# Designing a minibinder against a LytR/AlgR response regulator

The target is a LytR/AlgR family response regulator transcription factor from Ruminococcus gnavus, possibly just one domain of it. The binding site spans helices, a strand and loops, with exposed hydrophobic side chains alongside charged ones.

Target sequence: MIRIGIVDDEEIMRLKIHQCIKEILKEQESVEIRSYDCAEDFLEEVQKKTRFDILFSDIQMLEMNGLELGKRLQKDVPNLYIIYITAYMEYAVESYKISAYQYILKEDMEIRLPQITRKLLNQIQHEYAQFRIVGTNGIQKKIYFRDIIYGKRKIASTCSKSSDVR

Starting binder, a helical protein of 85 residues: MTEEEIAERARRAAELARRFQPGADWQDALYQGYLLARYFDENYPPGNPPSQEEQEELVALFFGKAFPEPPSREQKRQIARIIFG

Predicted structure:
Amino acid sequence: MIRIGIVDDEEIMRLKIHQCIKEILKEQESVEIRSYDCAEDFLEEVQKKTRFDILFSDIQMLEMNGLELGKRLQKDVPNLYIIYITAYMEYAVESYKISAYQYILKEDMEIRLPQITRKLLNQIQHEYAQFRIVGTNGIQKKIYFRDIIYGKRKIASTCSKSSDVR
Amino acid sequence: MTEEEIAERARRAAELARRFQPGADWQDALYQGYLLARYFDENYPPGNPPSQEEQEELVALFFGKAFPEPPSREQKRQIARIIFG
């Protein structure tokens, strides 16, 4: 199951993003979408060990803005794909410096969001399809490529007991 | 810069990116070229272009996810000529 987070302080935008995602889902795809009206509530879910694969986030929000959110997530959830959806061009360079996957202007959202979401869903499904079987004598476990430490990434899965791959 | 000029630079940059790396996603490359050309138009007044090193950095930042492999310095230079020229 792929889990998508939406963080935007405007309900209309959360609903639009949700609808764009739903329109491109295939019938057999297991995708859960969770929406949050502030960055802090999303971070609480991550701290409770809820795993997210994709985050769509606004940048200009009260209290914690989306770039501060992304900086924290870059450390704690290195395999999370972060897409910013914003009205403003001036944050693009900073967003890519903190390894945002994509920067989308709100005026382009209805065209770009379906395109990038479909691409990411396919990519994440492929990453979950890649695994190694470890163990001996009838005790075997799958270790997914998506769960493996990659460079400075951390393994956040409680289902994996082996991290010494690659 | 007009919208037509931005769109033309984006198209040319995306075409070149795909020639360099055929696995590059057309829609991503096109949109990243558009964003980069808009960023250039909005942040650099006439007569004050970014340095060559900054141009290459910007190409790497905006196009990095559109390429299957990190672009070479020459690939970055050629794309930069389209966007910033």

The structures and binding effects here are all model predictions, so experiments might show something different. Each mutant is compared with the incumbent, the best design so far, and its substitutions carry forward only if it takes that place.

## 1. A24S and Q27E

Binder Ala24 is in a loop with no lasting target contact, while Gln27, on helix 2, rests against target Gln115. Is this mutant likely to gain or lose affinity?

It is predicted to gain, and becomes the incumbent. Ser24 stays clear of the target, Glu27 keeps the Gln115 contact, and binder Lys65 now meets target Ser99. A negative charge may suit the nearby target Arg112, though no salt bridge appears and either substitution could be responsible.

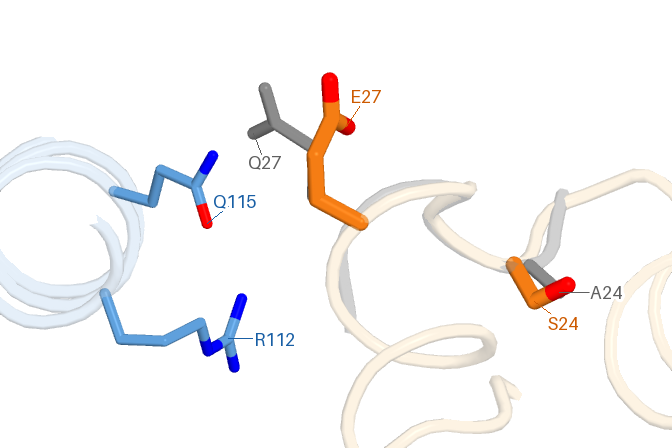
Q27E and A24S near target Arg112 and Gln115, with old side chains gray, new ones orange and target residues blue. Only one of the repeated predictions is pictured each time, with dashes for its possible hydrogen bonds; the text follows the consensus of the predictions, so the two can differ.

## 2. D25S, E27Y, Y31H and L61P

Binder Asp25 grazes target Lys119, and Glu27 meets Gln115. Binder Tyr31 lies against target Ile104, Asp108 and Arg112, hydrogen-bonding to Asp108 and the Leu105 backbone. On helix 3, binder Leu61 touches target Tyr96 and Lys97. Does the binder become less sticky?

Yes, it is predicted to be far less sticky, with no reliable bound arrangement. Histidine probably cannot reach tyrosine's hydrogen-bond partners, and proline may disrupt helix 3.

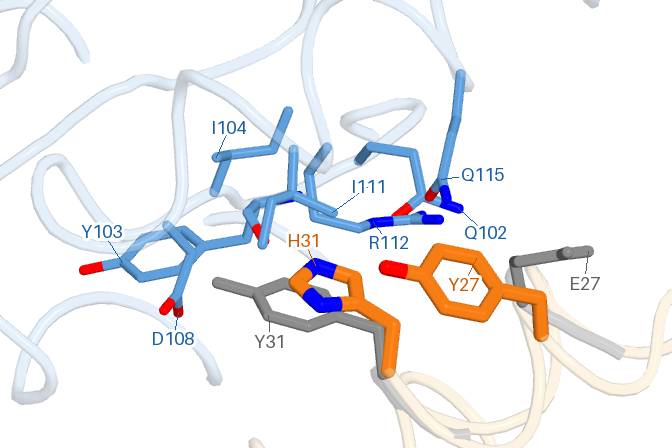
E27Y and Y31H laid onto the incumbent's pose, near target Ile104, Asp108, Arg112 and Gln115.

## 3. Y31I, L35M and Y39M

Along helix 2, binder Tyr31 bonds to target Asp108 and Leu105, Leu35 nestles among target Met89, Tyr103 and Leu105, and Tyr39 covers target Met89 and Val93. Do these substitutions weaken or strengthen binding?

They greatly weaken predicted binding, leaving the binder's position uncertain. All three replacements are hydrophobic, so greasiness alone seems insufficient: ring shape and the Tyr31 hydroxyl probably matter too.

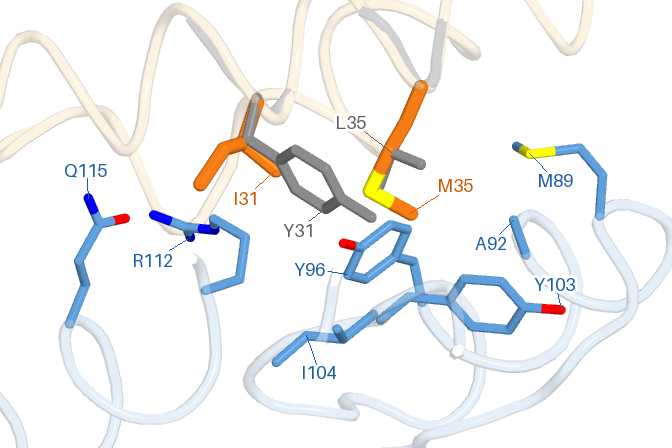
Y31I and L35M laid onto the incumbent's pose, near target Met89, Tyr103 and Ile104.

## 4. D25E and Q32H

Binder Asp25 brushes target Lys119, and binder Gln32 hydrogen-bonds to target Tyr96 and Gln102. Is this pair likely to harm binding?

Yes, it is likely harmful. Glu25 stays at the fringe, and His32 only skims its former partners. A rigid ring probably cannot place its polar atoms where the flexible amide does.

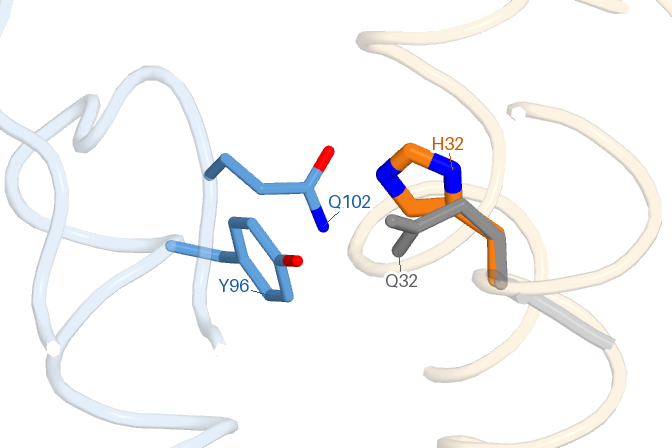
Q32H beside target Tyr96 and Gln102.

## 5. P71L and G85Q

Binder Pro71 and Gly85 occupy loops, and neither holds a contact with the target. Should we expect affinity to rise or fall?

Neither, as predicted affinity roughly holds, and the incumbent stays. The new side chains also miss the target, which probably explains the tolerance.

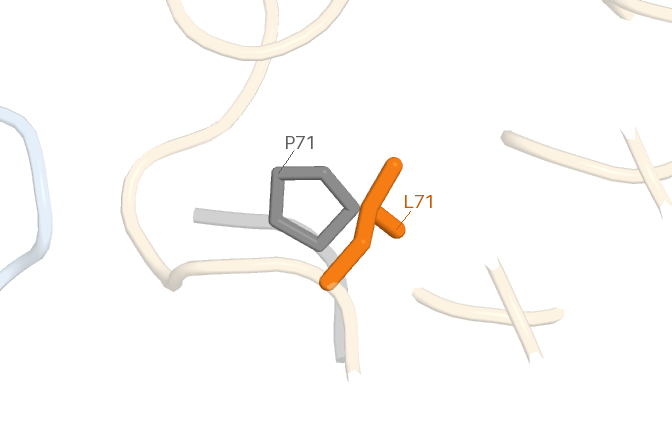
P71L, with no target residue close enough to draw.

## 6. Y34R, E57A, V59F and F62I

Binder Tyr34 skims target Glu107 and Asp108, binder Glu57 skims target Lys97, and Val59 has no regular partner. Binder Phe62 presses against target Ala92, Val93 and Tyr96. Does this mutant stick less well?

Yes, much less well in the prediction, which finds no convincing complex. Isoleucine may fail to cover the hydrophobic patch under the Phe62 ring, although a bulky Phe59 could also disturb the fold.

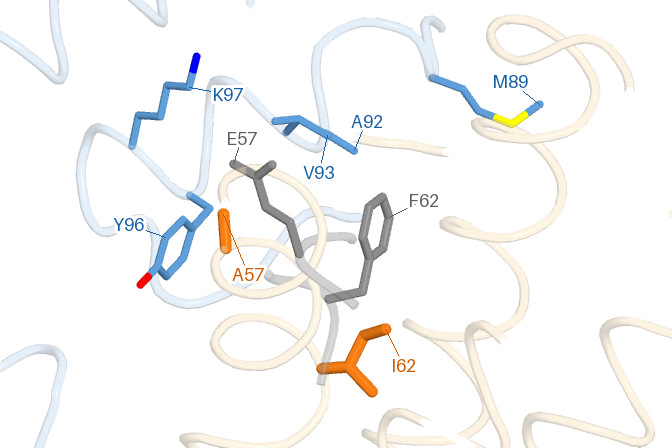
F62I and E57A near target Ala92, Val93, Tyr96 and Lys97.

## 7. E27Y, D28H, Y39I and E42Q

Binder Glu27 touches target Gln115, and Asp28 forms salt bridges with target Arg112 and Lys119. Binder Tyr39 and Glu42 share target Met89, with Tyr39 also reaching Val93. Is binding weakened or strengthened?

Predicted binding is much weaker. His28 trades the salt bridges for a hydrogen bond to target Gln102, while Tyr27 and Gln42 make only glancing contact. Ile39 loses target Val93, which binder Leu58 picks up. Removing acids beside a basic patch is a plausible cost.

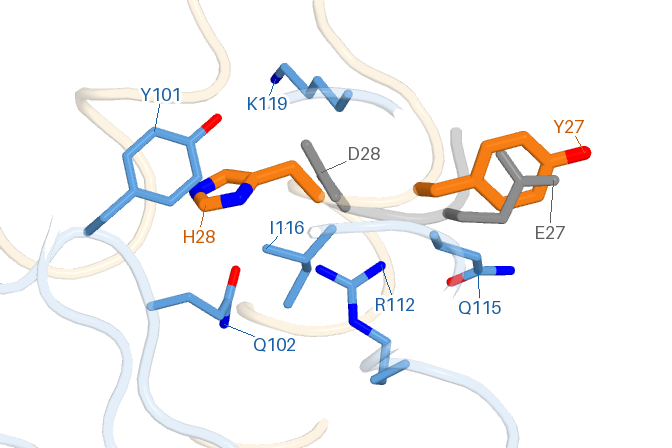
D28H and E27Y near target Gln102, Arg112, Gln115 and Lys119.

## 8. E27L and L61M

Binder Glu27 sits against target Gln115, and binder Leu61 against target Tyr96 and Lys97. Are these substitutions likely to hurt?

Yes, the predicted harm is large. Yet Leu27 keeps its contact and Met61 adds target Val93, while binder Lys65 leaves target Ser99. The contacts hardly explain such a drop; losing the charge at position 27 may contribute.

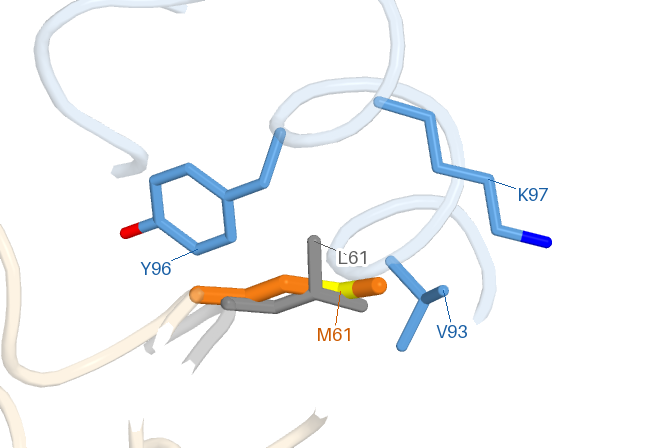
L61M against target Val93, Tyr96 and Lys97.

## 9. D25I, Y31K and R38A

Binder Asp25 lies at the edge of target Lys119, Tyr31 bonds to target Asp108 and Leu105, and Arg38 forms a salt bridge with target Glu107. Is affinity likely to be gained or lost?

A great deal is likely lost, and no dependable binding mode emerges. Lysine might pair with target Asp108, but it lacks the ring and brings positive charge near target Arg112. Alanine cannot make the salt bridge.

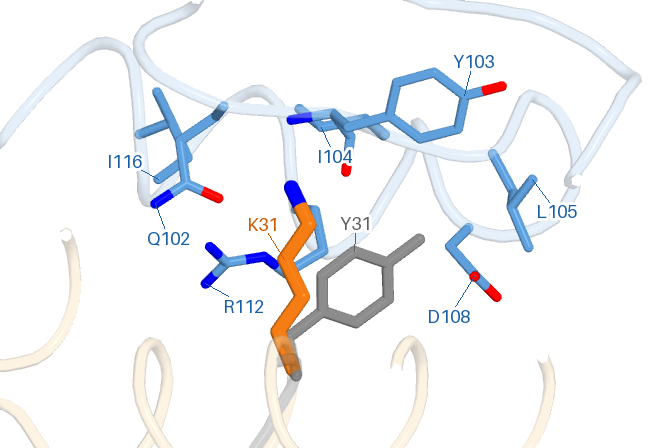
Y31K laid onto the incumbent's pose, near target Ile104, Leu105, Asp108 and Arg112.

## 10. D28V, Y31D and R38Y

Binder Asp28 pairs with target Arg112 and Lys119, Arg38 pairs with target Glu107, and between them Tyr31 bonds to target Asp108. Does stickiness go down?

Yes, it is predicted to fall steeply, and the binder cannot be placed with confidence. Valine and tyrosine cannot form salt bridges, and Asp31 may be repelled by target Asp108.

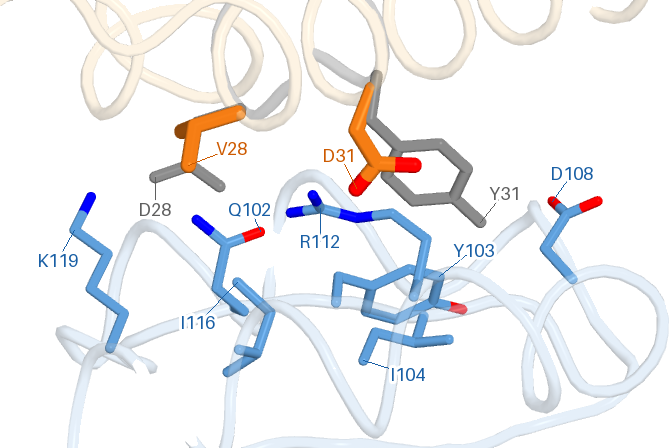
Y31D and D28V laid onto the incumbent's pose, near target Asp108, Arg112 and Lys119.

## 11. E3K, A37V and N43M

Binder Glu3 is on helix 1, and Ala37 and Asn43 are on helix 2. None has a consistent target contact. Does changing them weaken or strengthen binding?

It strengthens predicted binding, making this mutant the incumbent. Met43 reaches target Met89 and Glu90, and binder Tyr34 gains a hydrogen bond to target Glu107. Methionine's long nonpolar chain plausibly extends the hydrophobic contact, though Lys3 and Val37, still off the interface, could help indirectly.

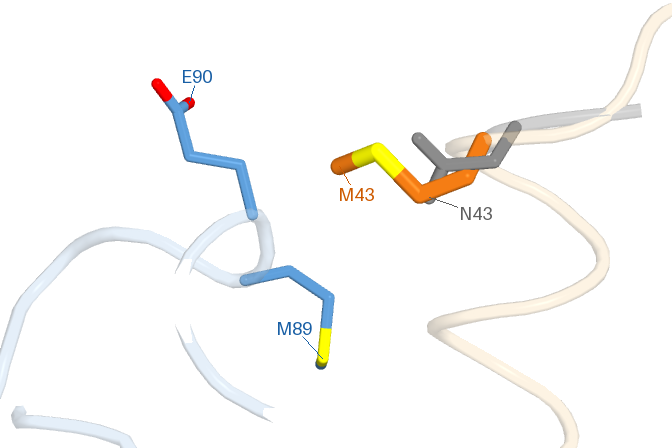
N43M beside target Met89 and Glu90.

## 12. T2S, A17I, E27D and K76A

Of these binder residues, only Glu27 reliably touches the target, at Gln115. Thr2, Ala17 and Lys76 lie outside the interface. Is this set likely to be harmful?

No, it is likely beneficial, and the mutant becomes the incumbent. Asp27 keeps the charge and the contact. Binder Ala66 now meets target Tyr101 and Gln102, and its backbone hydrogen-bonds to target Lys119. Hydrogen bonds from binder Gln32 to target Gln102 and from binder Tyr34 to target Glu107 disappear. The binder may have settled differently, but no single substitution can be credited.

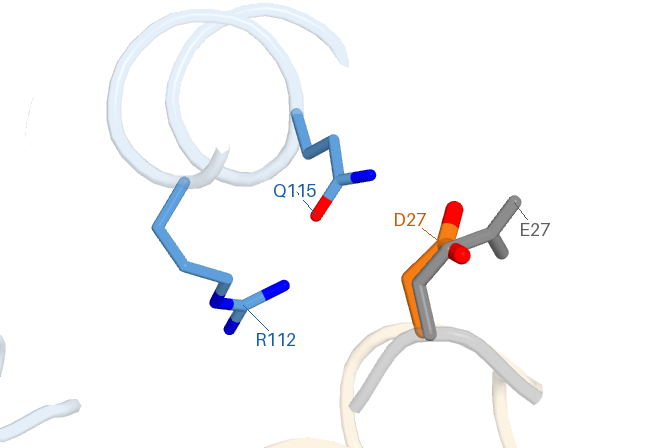
E27D near target Arg112 and Gln115.

## 13. D28E and L61W

Binder Asp28 bridges target Arg112 and Lys119, and binder Leu61 leans on target Tyr96 and Lys97. Do larger side chains gain or lose affinity?

They are predicted to lose much of it. Glu28 keeps only the Lys119 bridge, suggesting that length matters as well as charge. Trp61 retains both partners, but its bulk may shift the binder: Ala66 leaves target Tyr101 and Gln102, although binder Tyr34 regains its bond to target Glu107.

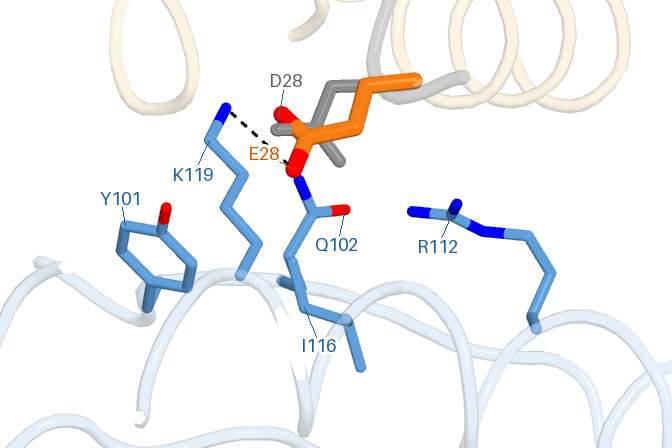
D28E near target Arg112 and Lys119.

## 14. Q32H, L35R, Y39M and E42Q

Binder Gln32 hydrogen-bonds to target Tyr96. Binder Leu35, Tyr39 and Glu42 all touch target Met89, with Leu35 also against Tyr103 and Leu105, and Tyr39 against Val93. Is the mutant less sticky?

Yes, far less by prediction, with no trustworthy docked structure. Burying arginine's charge in the hydrophobic surroundings of position 35 is probably costly, though the other substitutions may add to the loss.

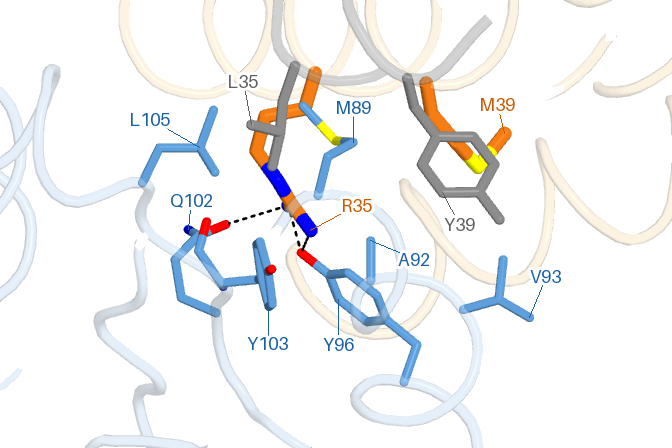
L35R and Y39M near target Met89, Val93, Tyr103 and Leu105.

## 15. Y39S and F62L

Binder Tyr39 covers target Met89 and Val93, and binder Phe62 covers target Ala92, Val93 and Tyr96. Do smaller side chains weaken or strengthen binding?

They sharply weaken predicted binding, and the complex is again uncertain. Both rings meet target Val93, so shrinking them together probably leaves that patch poorly covered.

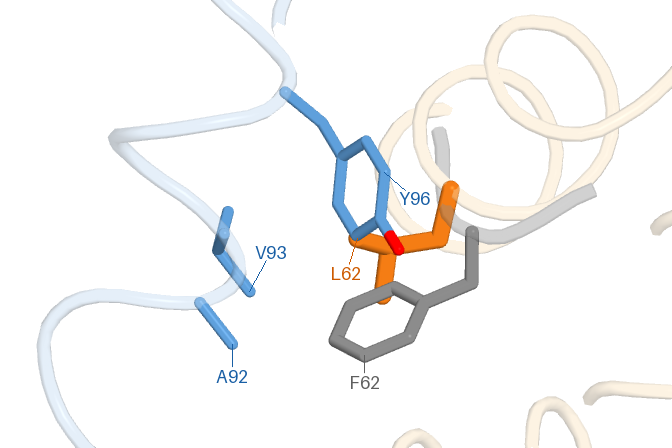
F62L near target Ala92, Val93 and Tyr96.

## 16. F20L, A76I and Q78E

Binder Phe20 is on helix 1, and Ala76 and Gln78 are on helix 4, all without stable target contacts. Is changing them likely to do harm?

Yes, they are likely harmful, although the replacements also miss the target. Binder Asp25 gains a salt bridge to target Lys119, but binder Lys65 and Ala66 lose their packing against target Ser99, Tyr101 and Gln102. Altered packing within the binder may move that loop.

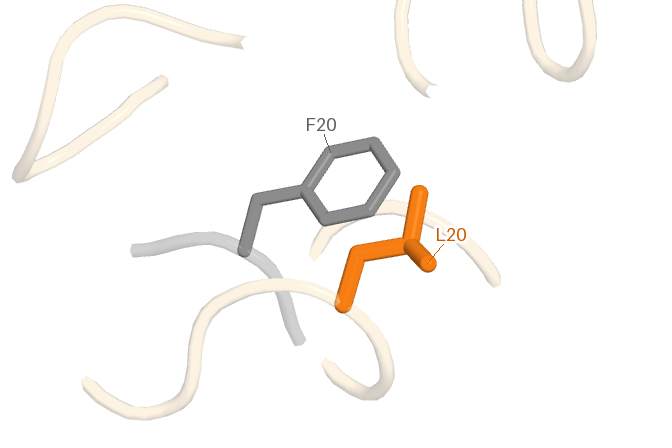
F20L, with no target residue near enough to show.

## 17. D27Y, R38I and L61V

Binder Asp27 touches target Gln115, Arg38 lies along target Met89 and pairs with Glu107, and Leu61 meets target Tyr96 and Lys97. Is the mutant likely to gain or lose affinity?

It is likely to lose a lot. Tyr27 only grazes the target, Ile38 keeps Met89 without the salt bridge, and Val61 shifts to target Val93. The binder's Lys65–Ala66 loop also loses its packing. New contacts elsewhere, including a salt bridge from binder Glu57 to target Lys97, apparently cannot compensate.

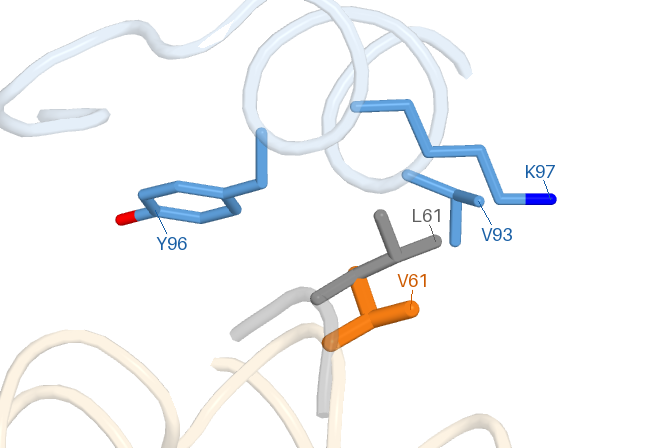
L61V near target Val93, Tyr96 and Lys97.

## 18. Q32I, E42K and K65R

Binder Gln32 bonds to target Tyr96, Glu42 touches target Met89, and Lys65 touches target Ser99. Does the binder become less sticky?

Yes, it is predicted to be less sticky. Lys42 forms a salt bridge with target Glu90, and Arg65 bonds to the target Ser99 backbone. However, Ile32 cannot hydrogen-bond, binder Arg38 and Met43 leave target Met89, and binder Ala66 leaves target Gln102. These losses seem to outweigh the new polar contacts.

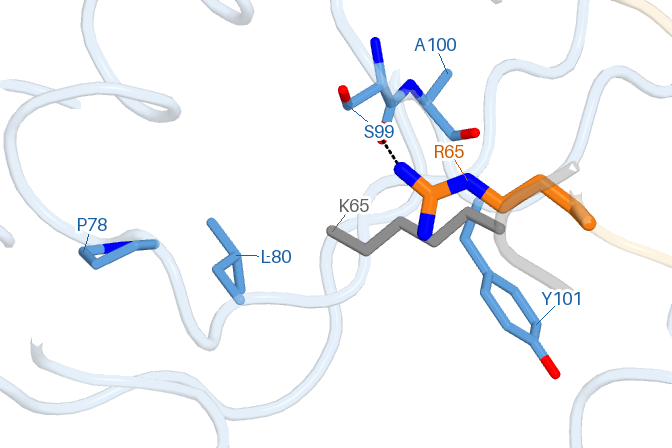
K65R near target Ser99, Ala100 and Tyr101.

## What this target wants from a binder

The best design is mutant 12, which carries T2S, E3K, A17I, A24S, Q27D, A37V, N43M and K76A. It is predicted to bind far better than the start, with a confidently modelled interface.

Final sequence: MSKEEIAERARRAAELIRRFQPGSDWDDALYQGYLLVRYFDEMYPPGNPPSQEEQEELVALFFGKAFPEPPSREQARQIARIIFG

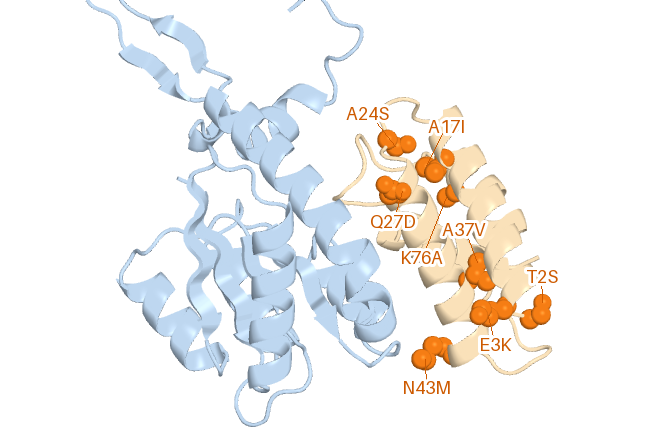
The final complex, with the target pale blue, the binder pale orange and side chains that differ from the start as orange spheres.

Substitutions always came in groups, so preferences at single positions are inferences.

The predictions favor a hydrophobic core of binder Leu35, Tyr39, Leu61 and Phe62 over target Met89, Ala92, Val93, Tyr96, Tyr103 and Leu105, with Met43 extending its edge. They also favor tyrosine at binder position 31, whose ring packs while its hydroxyl can hydrogen-bond. Every mutant that replaces it loses a credible bound pose.

Around that core, the predictions favor an acid at binder position 27, aspartate at 28 to reach both target Arg112 and Lys119, glutamine at 32 for target Tyr96, and arginine at 38 for target Glu107. The binder's Lys65–Ala66 loop is best kept against target Ser99, Tyr101 and Gln102.

The predictions argue against removing the aromatic rings at 31, 39 and 62, burying a charge at 35, resizing Leu61, or putting a hydrophobic residue at 27. Even positions outside the interface deserve care, since changing them can move predicted binding either way.